Client: The target is a polymerase nucleotidyl transferase domain-containing protein from Campylobacterota.

Target sequence: MPDKNQILSTLRAYKEEYGNRYGIEEIGIFGSYARGDAKEDSDVDIFLKLRHSNLFLLSRIRIELEELLGIHTDLVQLRERMNQSLKKHIEQEAISA

Starting nanobody: QVQLQESGGGLVQPGGSLRLSCAASGSFFIILRMGWYRQVPGKERELVATIDIGDSTNFADSARGRFTISRGNAKNTVYLQMNNLKPEDTAVYYCWSAFSGGGLRETWGQGTQVTVSS

Here is the predicted structure of the unmutated complex.
């Protein structure tokens, strides 16, 4: 299983390789992997900022990241209009790749 | 580090076919994209084809319609099927990979010669 640094390194490489194509402005982790308390069966919680929101693109990115990381991955797009409690929670823990 | 091993090059007549293979090996790497470039002596290395995660492909105009690119089941192997080969396809073909290794990294194979001549 990849550790925190391997996850961040992979997200950085992903953004560098695919970011312009997909319009990724920022990508990183939050949740248990960001806090350093992830367990063997923990999901990787990933946040991203996109230039243009698109449900098909979000689904594609999640599937690709799960394939790359080999871990179940939850993907949350940070938007101006979203649940503000969730947004604040993510931003407090966020580690950008 | 990631090492790339090519195979499948050789001499073939015009109109013939060749299949190039490339296997990636090493420790602690994650492949983001693989592909093939080629180089004629005295010219810059040029793209032939790439395949990314999710199996999306990209081809140079000179290869489109004649070549196909695919990944093996282990996803660390890439194949280039070259059909209807022409003398202008003569070149050294290099396997190339973009991978994760402390950020985005890339590496090249040593190259395999493809010669198309009657």
């Amino acid at each position: 299983m990849p550790d925190k640094n391997q996850i961040l390194s992979t997200l950085r490489a992903y953004k560098e390789e695919y970011g312009n194509r997909y319009g990724i402005e920022e990508i990183g982790i939050f949740g248990s992997y960001a806090r350093g308390d992830a367990k063997e069966d923990s999901d990787v919680d990933i946040f991203l900022k996109l230039r243009h929101s698109n449900l098909f693109l979000l689904s594609r990115i999640r599937i690709e990241l799960e394939e790359l990381l080999g871990i179940h991955t939850d993907l949350v797009q940070l938007r101006e209009r979203m649940n503000q409690s969730l947004k604040k929670h993510i931003e407090q823990e966020a580690i950008s790749a | 580090q990631v090492q790339l091993q090519e195979s499948g090059g050789g001499l073939v007549q015009p109109g013939g076919s060749l299949r190039l293979s490339c296997a990636a090996s090493g420790s602690f790497f994650i492949i983001l994209r693989m592909g093939w470039y080629r180089q004629v002596p005295g010219k810059e290395r040029e793209l032939v084809a790439t395949i990314d995660i999710g199996d999306s492909t990209n081809f140079a105009d000179s290869a489109r319609g004649r070549f196909t690119i695919s990944r093996g089941n282990a996803k660390n192997t890439v194949y280039l099927q070259m059909n209807n080969l022409k003398p202008e396809d003569t070149a050294v073909y290099y396997c190339w990979s973009a991978f994760s290794g402390g950020g985005l990294r890339e590496t090249w194979g040593q190259g395999t010669q493809v010669t198309v001549s009657s």

Consultant: All the structures and binding outcomes here are computed predictions, not measurements.

Client: Numbering sequentially along each chain, what does T57P in the nanobody's CDR2 do?

Consultant: Predicted affinity is about the same. Neither threonine nor proline makes lasting contact with the target. In the binder's framework, Arg71 loses its salt bridge to target Glu67 and Lys75 stops resting against that residue, with little apparent cost. The starting design remains the incumbent.

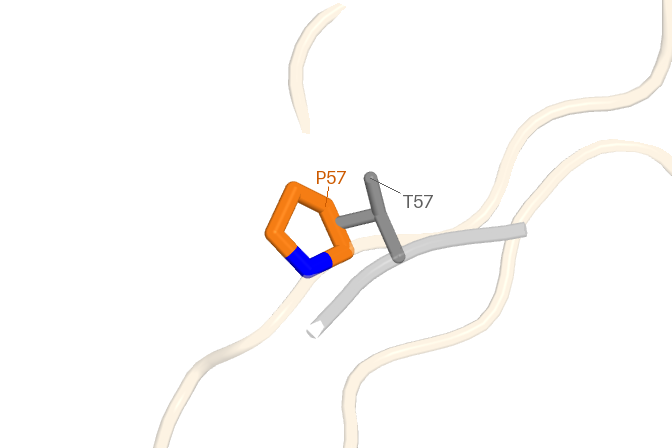
T57P has no target residue near enough to draw; close-ups show old side chains gray, new ones orange and target residues blue. Throughout, dashed lines are the polar contacts of just the one model drawn; only those that persist from model to model count as bonds in the text.

Client: What about D52L, also in CDR2?

Consultant: It scores level with the incumbent, which stays. Binder Asp52 lies against target Tyr18 and forms a salt bridge with Arg21. Leucine cannot pair with a charge, and instead meets target Leu68 in a different binding pose. The tie therefore doesn't show that leucine can do the aspartate's job.

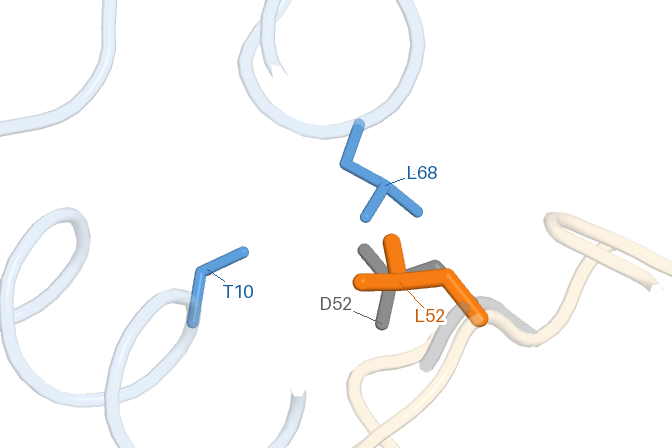
D52L with target Thr10 and Leu68, the old binder overlaid on the new pose.

Client: And L32R in CDR1?

Consultant: It is a far poorer predicted binder. Binder Leu32 nestles among target Ala13, Tyr14, Tyr18 and Leu68, and its backbone hydrogen-bonds to Tyr18. With arginine, no reliable complex emerges. A long, charged side chain probably suits this largely nonpolar patch badly.

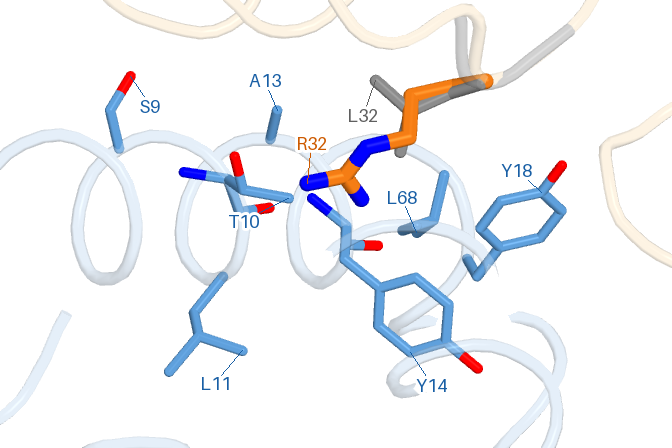
L32R overlaid on the earlier pose, near target Ala13, Tyr14, Tyr18 and Leu68.

Client: How does S56T in CDR2 compare?

Consultant: Predicted binding is essentially unchanged. Serine and threonine both carry a hydroxyl, and both hydrogen-bond to target Arg60. Binder Ser100 also gains a hydrogen bond to the backbone of target Ser9, but the substitution is not carried forward.

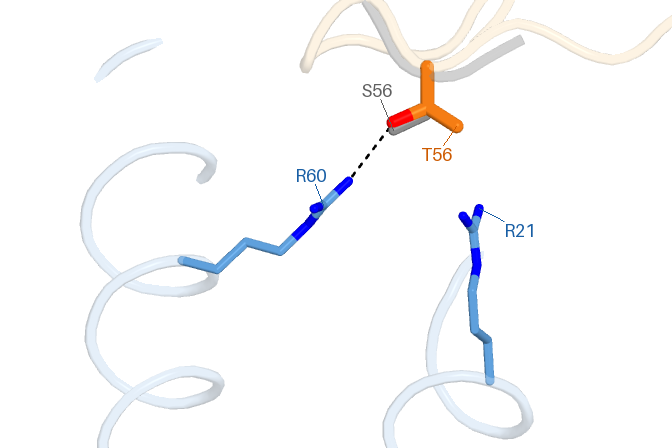
S56T beside target Arg21 and Arg60.

Client: What happens with L32F?

Consultant: This variant scores far below the incumbent. Leucine's fit against target Ala13, Tyr14, Tyr18 and Leu68 gives way to an uncertain placement of the nanobody. Phenylalanine is hydrophobic too, so the site seems to select for size and shape as well.

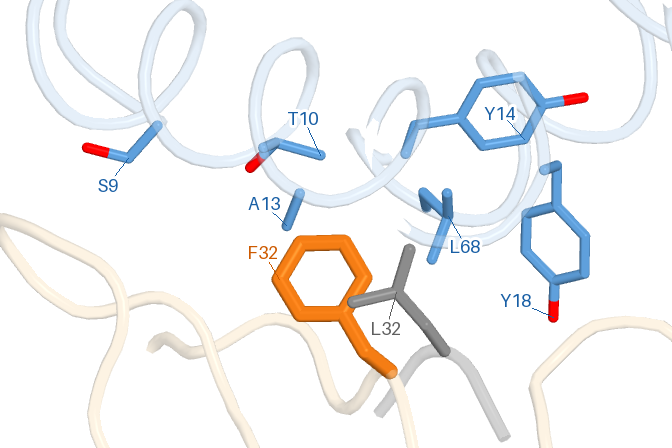
L32F among target Ala13, Tyr14, Tyr18 and Leu68.

Client: Suppose R33K in CDR1 is combined with S100Y in CDR3?

Consultant: The pair is predicted to weaken binding greatly. Binder Arg33 rests against target Glu17 and forms a salt bridge with it, despite the like charge of target Arg21 nearby. Binder Ser100 only grazes target Ser9, Thr10 and Ala13. The variant has no dependable pose. Lysine's shorter reach or tyrosine's bulk could be responsible, but the two can't be separated.

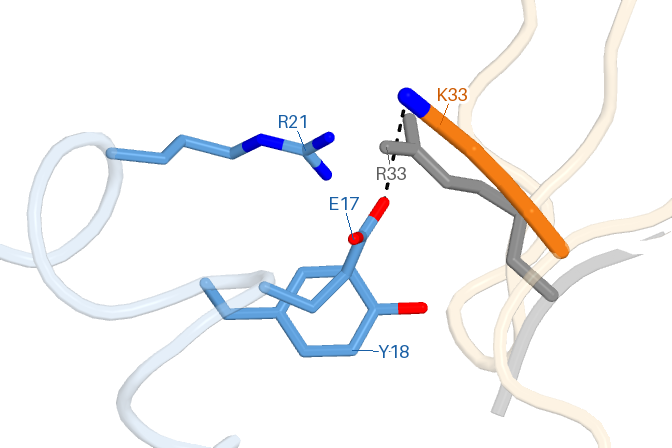
R33K near target Glu17, Tyr18 and Arg21.

Client: What about F29L in CDR1 with G101W in CDR3?

Consultant: Predicted affinity is higher, and this becomes the incumbent. Binder position 29 has no persistent target contact either way. Gly101 brushes target Ser9, whereas tryptophan holds no contact, and binder Gly103 loses its backbone hydrogen bond to Ser9. The contacts don't explain the gain, and neither substitution can take the credit alone.

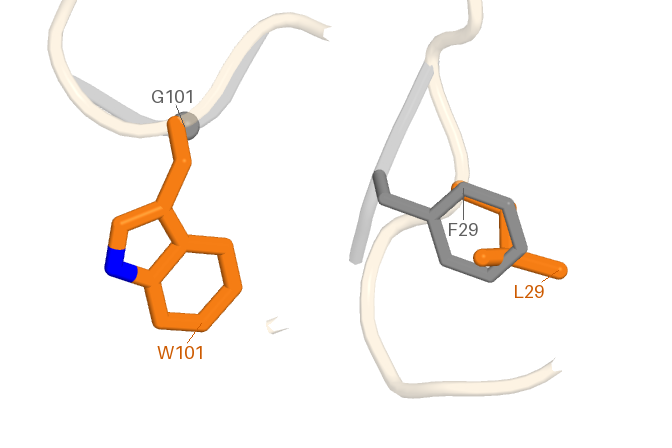
F29L and G101W, with no target residue near enough to draw.

Client: And W96Y, at the base of CDR3?

Consultant: It is a better predicted binder and is carried forward. Tryptophan only skims target Glu17, and tyrosine makes no regular contact. Elsewhere, binder Ile30 gains contact with target Thr10, and binder Asp52 gains a hydrogen bond to target Tyr18, though it now sits near the like-charged Glu17. Binder Arg33 is no longer close to target Arg21. The smaller ring may let neighboring residues settle more favorably.

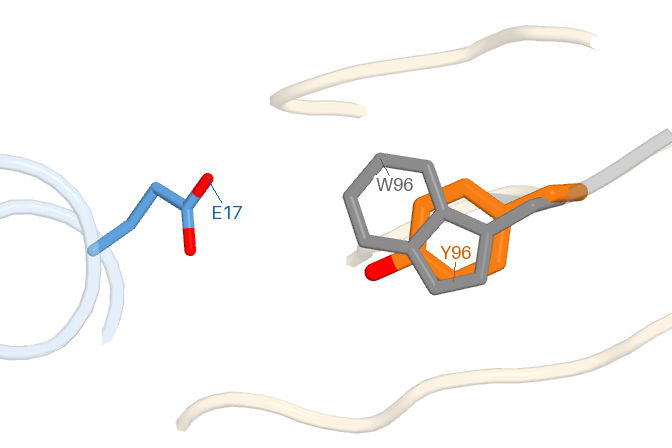
W96Y near target Glu17.

Client: How does D52Q fare?

Consultant: It is predicted to bind worse than the incumbent. Glutamine still lies against target Tyr18 but loses aspartate's hydrogen bond to it and the salt bridge to Arg21. Binder Ile30 also leaves target Thr10. Removing the charge ends the repulsion from target Glu17, but that apparently doesn't repay the loss.

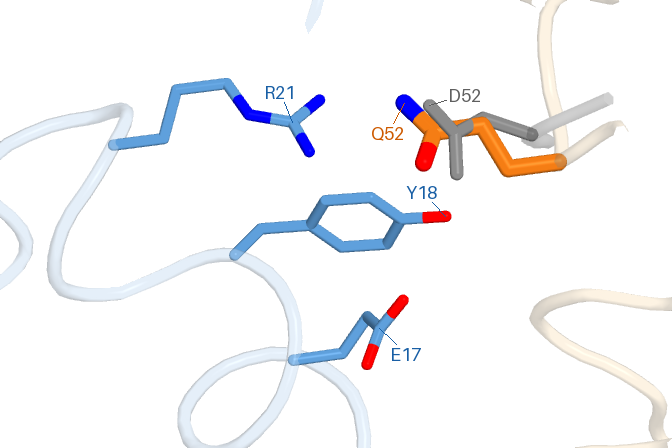
D52Q beside target Glu17, Tyr18 and Arg21.

Client: What if F28I and L32F are made together in CDR1?

Consultant: Predicted affinity is much lower. Binder residue 28 touches target Gln6 either way. Phe32 keeps target Ala13, Tyr14, Tyr18 and Leu68 and adds Thr10, but loses Glu17 and the backbone hydrogen bond to Tyr18.

In CDR2, Asp52 parts from target Tyr18 and Arg21, and Ile53 from target Glu67, although Gly54 gains a backbone hydrogen bond to Glu67. The larger ring may displace the neighboring loop. That fits the earlier result for L32F alone, though F28I could contribute.

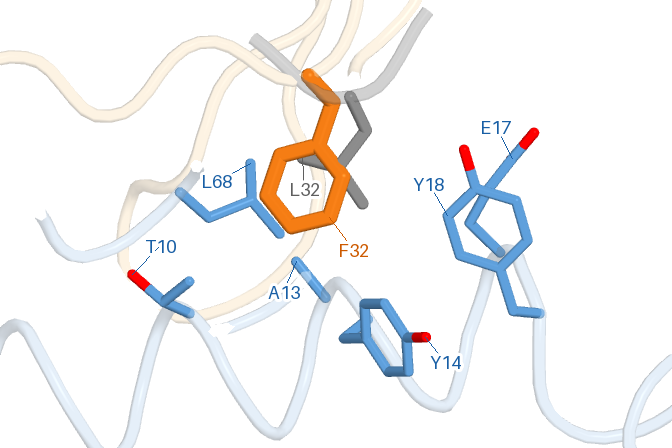
L32F with target Thr10, Ala13, Tyr14, Glu17, Tyr18 and Leu68.

Client: What does S100I in CDR3 do?

Consultant: The variant scores far below the incumbent, in which binder Ser100 hydrogen-bonds to target Ser9 and sits against Thr10. With isoleucine, the nanobody finds no convincing position. This spot probably needs a small polar side chain, which would also fit the result for the pair containing S100Y.

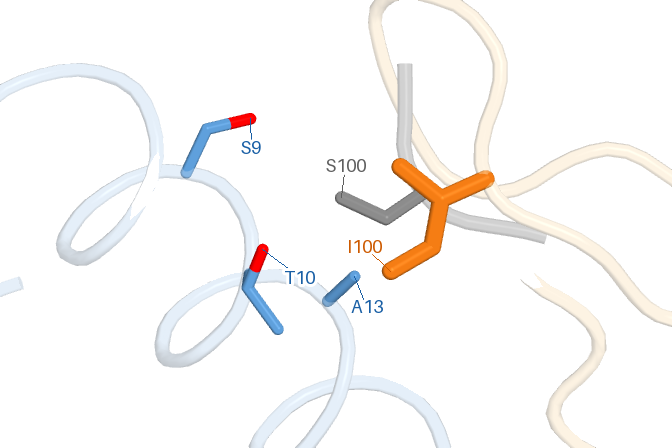
S100I near target Ser9, Thr10 and Ala13.

Client: And D52W in CDR2?

Consultant: It is predicted to bind far worse. Aspartate's links to target Tyr18 and Arg21 give way to an unresolved pose. Tryptophan has no negative charge to offer the arginine and is probably too bulky for this arrangement.

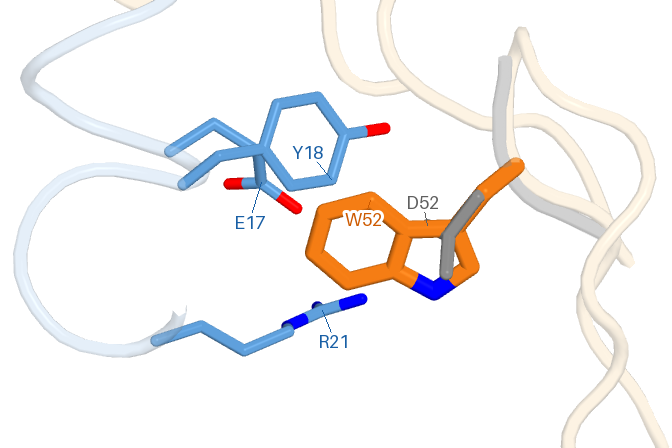
D52W overlaid on the earlier pose, near target Glu17, Tyr18 and Arg21.

Client: What about L32R with G102S in CDR3?

Consultant: Together they make a much poorer predicted binder. In the incumbent, Leu32 fills the patch around target Tyr14 and Tyr18, and the backbone of Gly102 hydrogen-bonds to target Ser9. The variant yields no trustworthy complex. L32R was very damaging alone, so this says little about G102S.

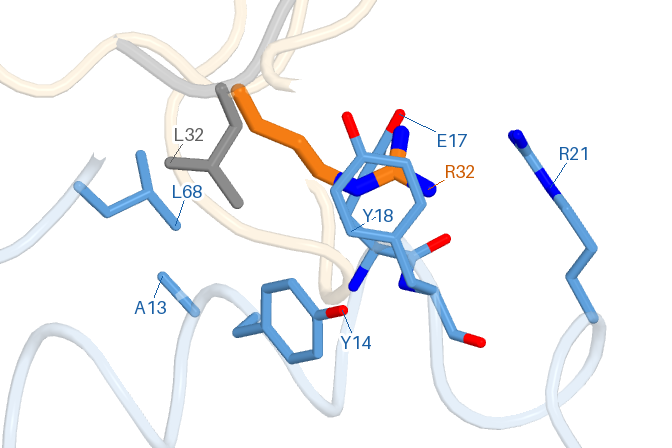
L32R overlaid on the earlier pose, among target Ala13, Tyr14, Glu17, Tyr18, Arg21 and Leu68.

Client: How about L104I in CDR3?

Consultant: Predicted affinity is far lower. Binder Leu104 lies across target Ala13, Glu16 and Glu17, with a backbone hydrogen bond to Glu16. Isoleucine leaves the placement uncertain. It is the same size but branches nearer the backbone, which may disturb either the packing or the loop's shape.

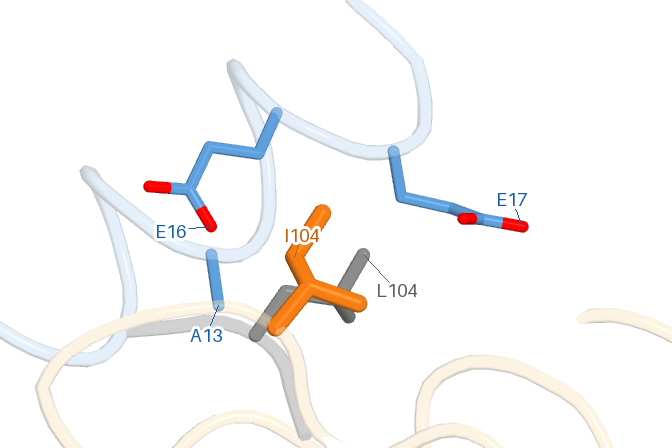
L104I overlaid on the earlier pose, beside target Ala13, Glu16 and Glu17.

Client: And I53V in CDR2?

Consultant: It is predicted to strengthen binding and becomes the incumbent. Valine keeps isoleucine's contacts with target Tyr18, Glu64, Glu67 and Leu68. The backbone hydrogen bond from this position to Tyr18 disappears, as does binder Leu32's contact with target Glu17. A slightly smaller hydrophobic side chain may fit more comfortably, but the contacts alone don't account for the gain.

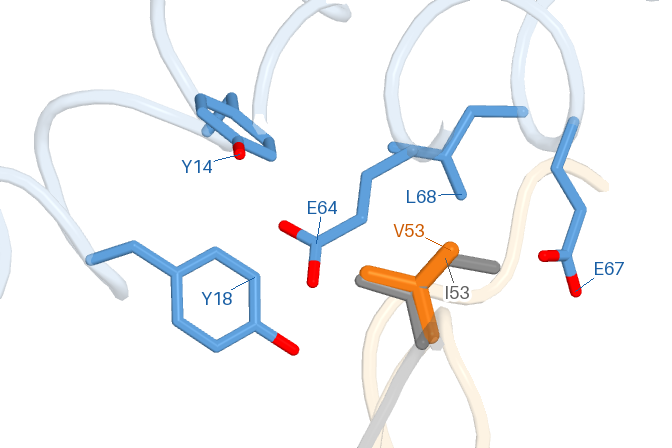
I53V among target Tyr14, Tyr18, Glu64, Glu67 and Leu68.

Client: What happens with D52F and G54T, both in CDR2?

Consultant: The pair scores well below the incumbent, a large drop. Binder Asp52 engages target Tyr18 and Arg21, while Gly54 lightly touches target Glu64 and Glu67. The variant has no well-defined pose. An aromatic at 52 is suspect, given D52W, but replacing a flexible glycine could also strain the loop.

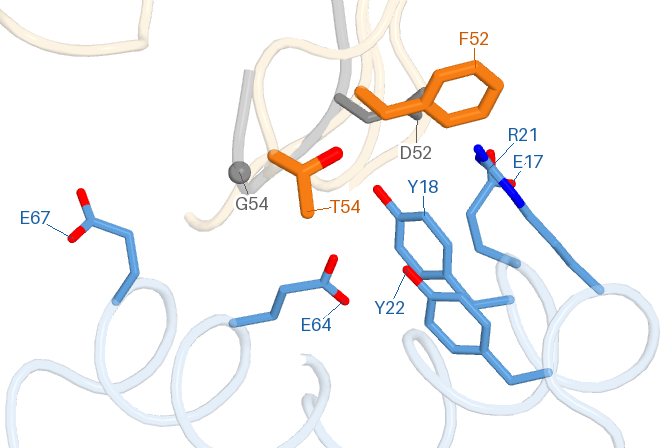
D52F and G54T near target Glu17, Tyr18, Arg21, Tyr22, Glu64 and Glu67.

Client: And D52Y alone?

Consultant: It is a far poorer predicted binder. Tyrosine still touches target Tyr18 but loses the hydrogen bond to it and the salt bridge to Arg21. Binder Arg33 gains contact with target Glu17, and binder Val53 a backbone hydrogen bond to Tyr18. These apparently can't replace what aspartate supplies in this pose.

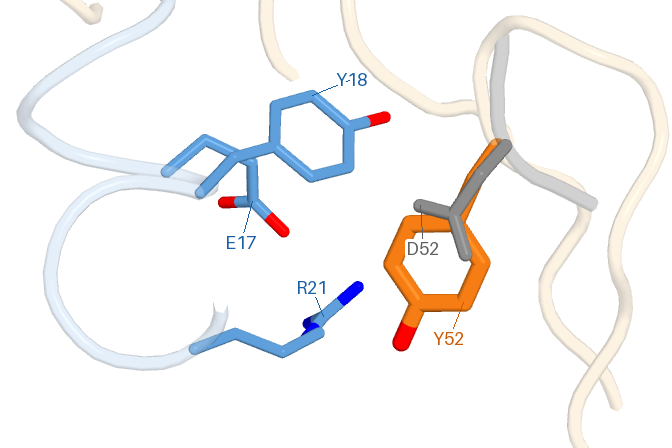
D52Y beside target Glu17, Tyr18 and Arg21.

Client: What does L104I do now that the binder has Val53?

Consultant: Again it is predicted to bind much worse. Leucine's contacts with target Ala13, Glu16 and Glu17 give way to an unreliable pose. Seeing this in both backgrounds supports the inference that leucine's shape matters here.

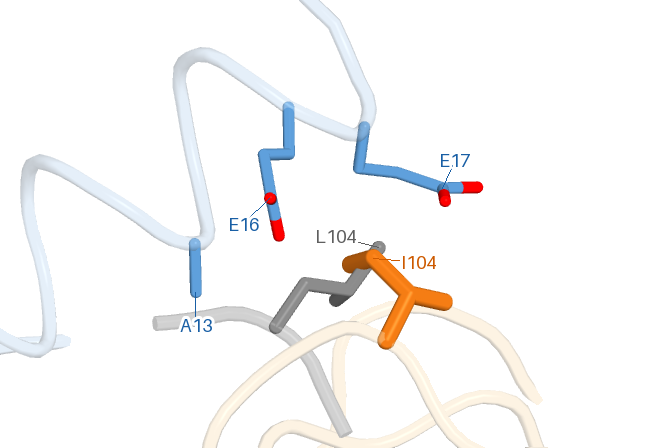
L104I near target Ala13, Glu16 and Glu17.

Client: What about V53D in CDR2?

Consultant: Predicted affinity is far lower. Valine sits against target Tyr18, Glu64, Glu67 and Leu68, whereas aspartate gives no credible complex. It would remove hydrophobic packing and put a negative charge beside the target's glutamates, both likely to be costly.

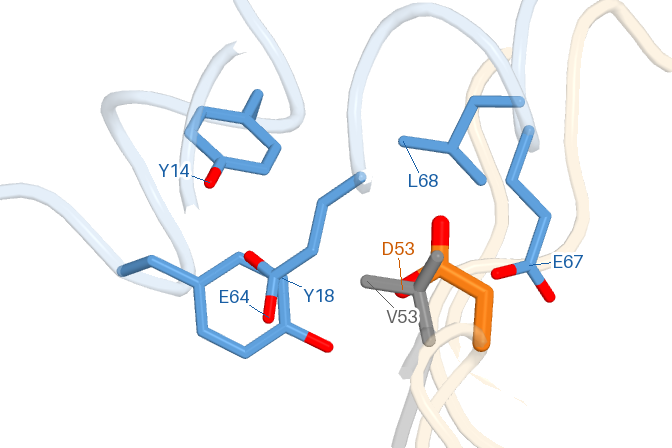
V53D overlaid on the earlier pose, among target Tyr14, Tyr18, Glu64, Glu67 and Leu68.

Client: Which design is best overall?

Consultant: The one carrying F29L, I53V, W96Y and G101W. It is a far better predicted binder than the start, and its interface is modelled with confidence.

Final sequence: QVQLQESGGGLVQPGGSLRLSCAASGSFLIILRMGWYRQVPGKERELVATIDVGDSTNFADSARGRFTISRGNAKNTVYLQMNNLKPEDTAVYYCYSAFSWGGLRETWGQGTQVTVSS

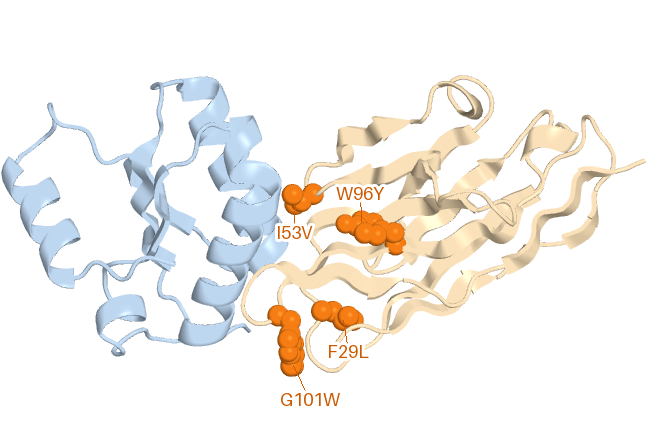
The final complex, with the target pale blue, the binder pale orange and side chains that differ from the start as orange spheres.

Client: So what does this target want from a binder?

Consultant: The predictions favor compact aliphatic side chains against its helices. That means binder Leu32 among target Ala13, Tyr14, Tyr18 and Leu68, valine ahead of isoleucine at 53 beside them, and binder Leu104 across target Ala13, Glu16 and Glu17.

Around these, they favor binder Asp52 for target Tyr18 and Arg21, and a small polar Ser100, which in the final design hydrogen-bonds to target Ser9 and Thr10. Serine or threonine at 56 serves target Arg60. The salt bridge from binder Arg33 to target Glu17 and the backbone bonds from binder Gly102 and Gly103 to target Ser9 also feature, though no variant isolates their value. Tyr96 and the Leu29 and Trp101 pair help predicted binding without lasting target contacts.

The predictions argue against arginine or phenylalanine at binder position 32, aromatics or glutamine at 52, aspartate at 53, and isoleucine at 100 or 104.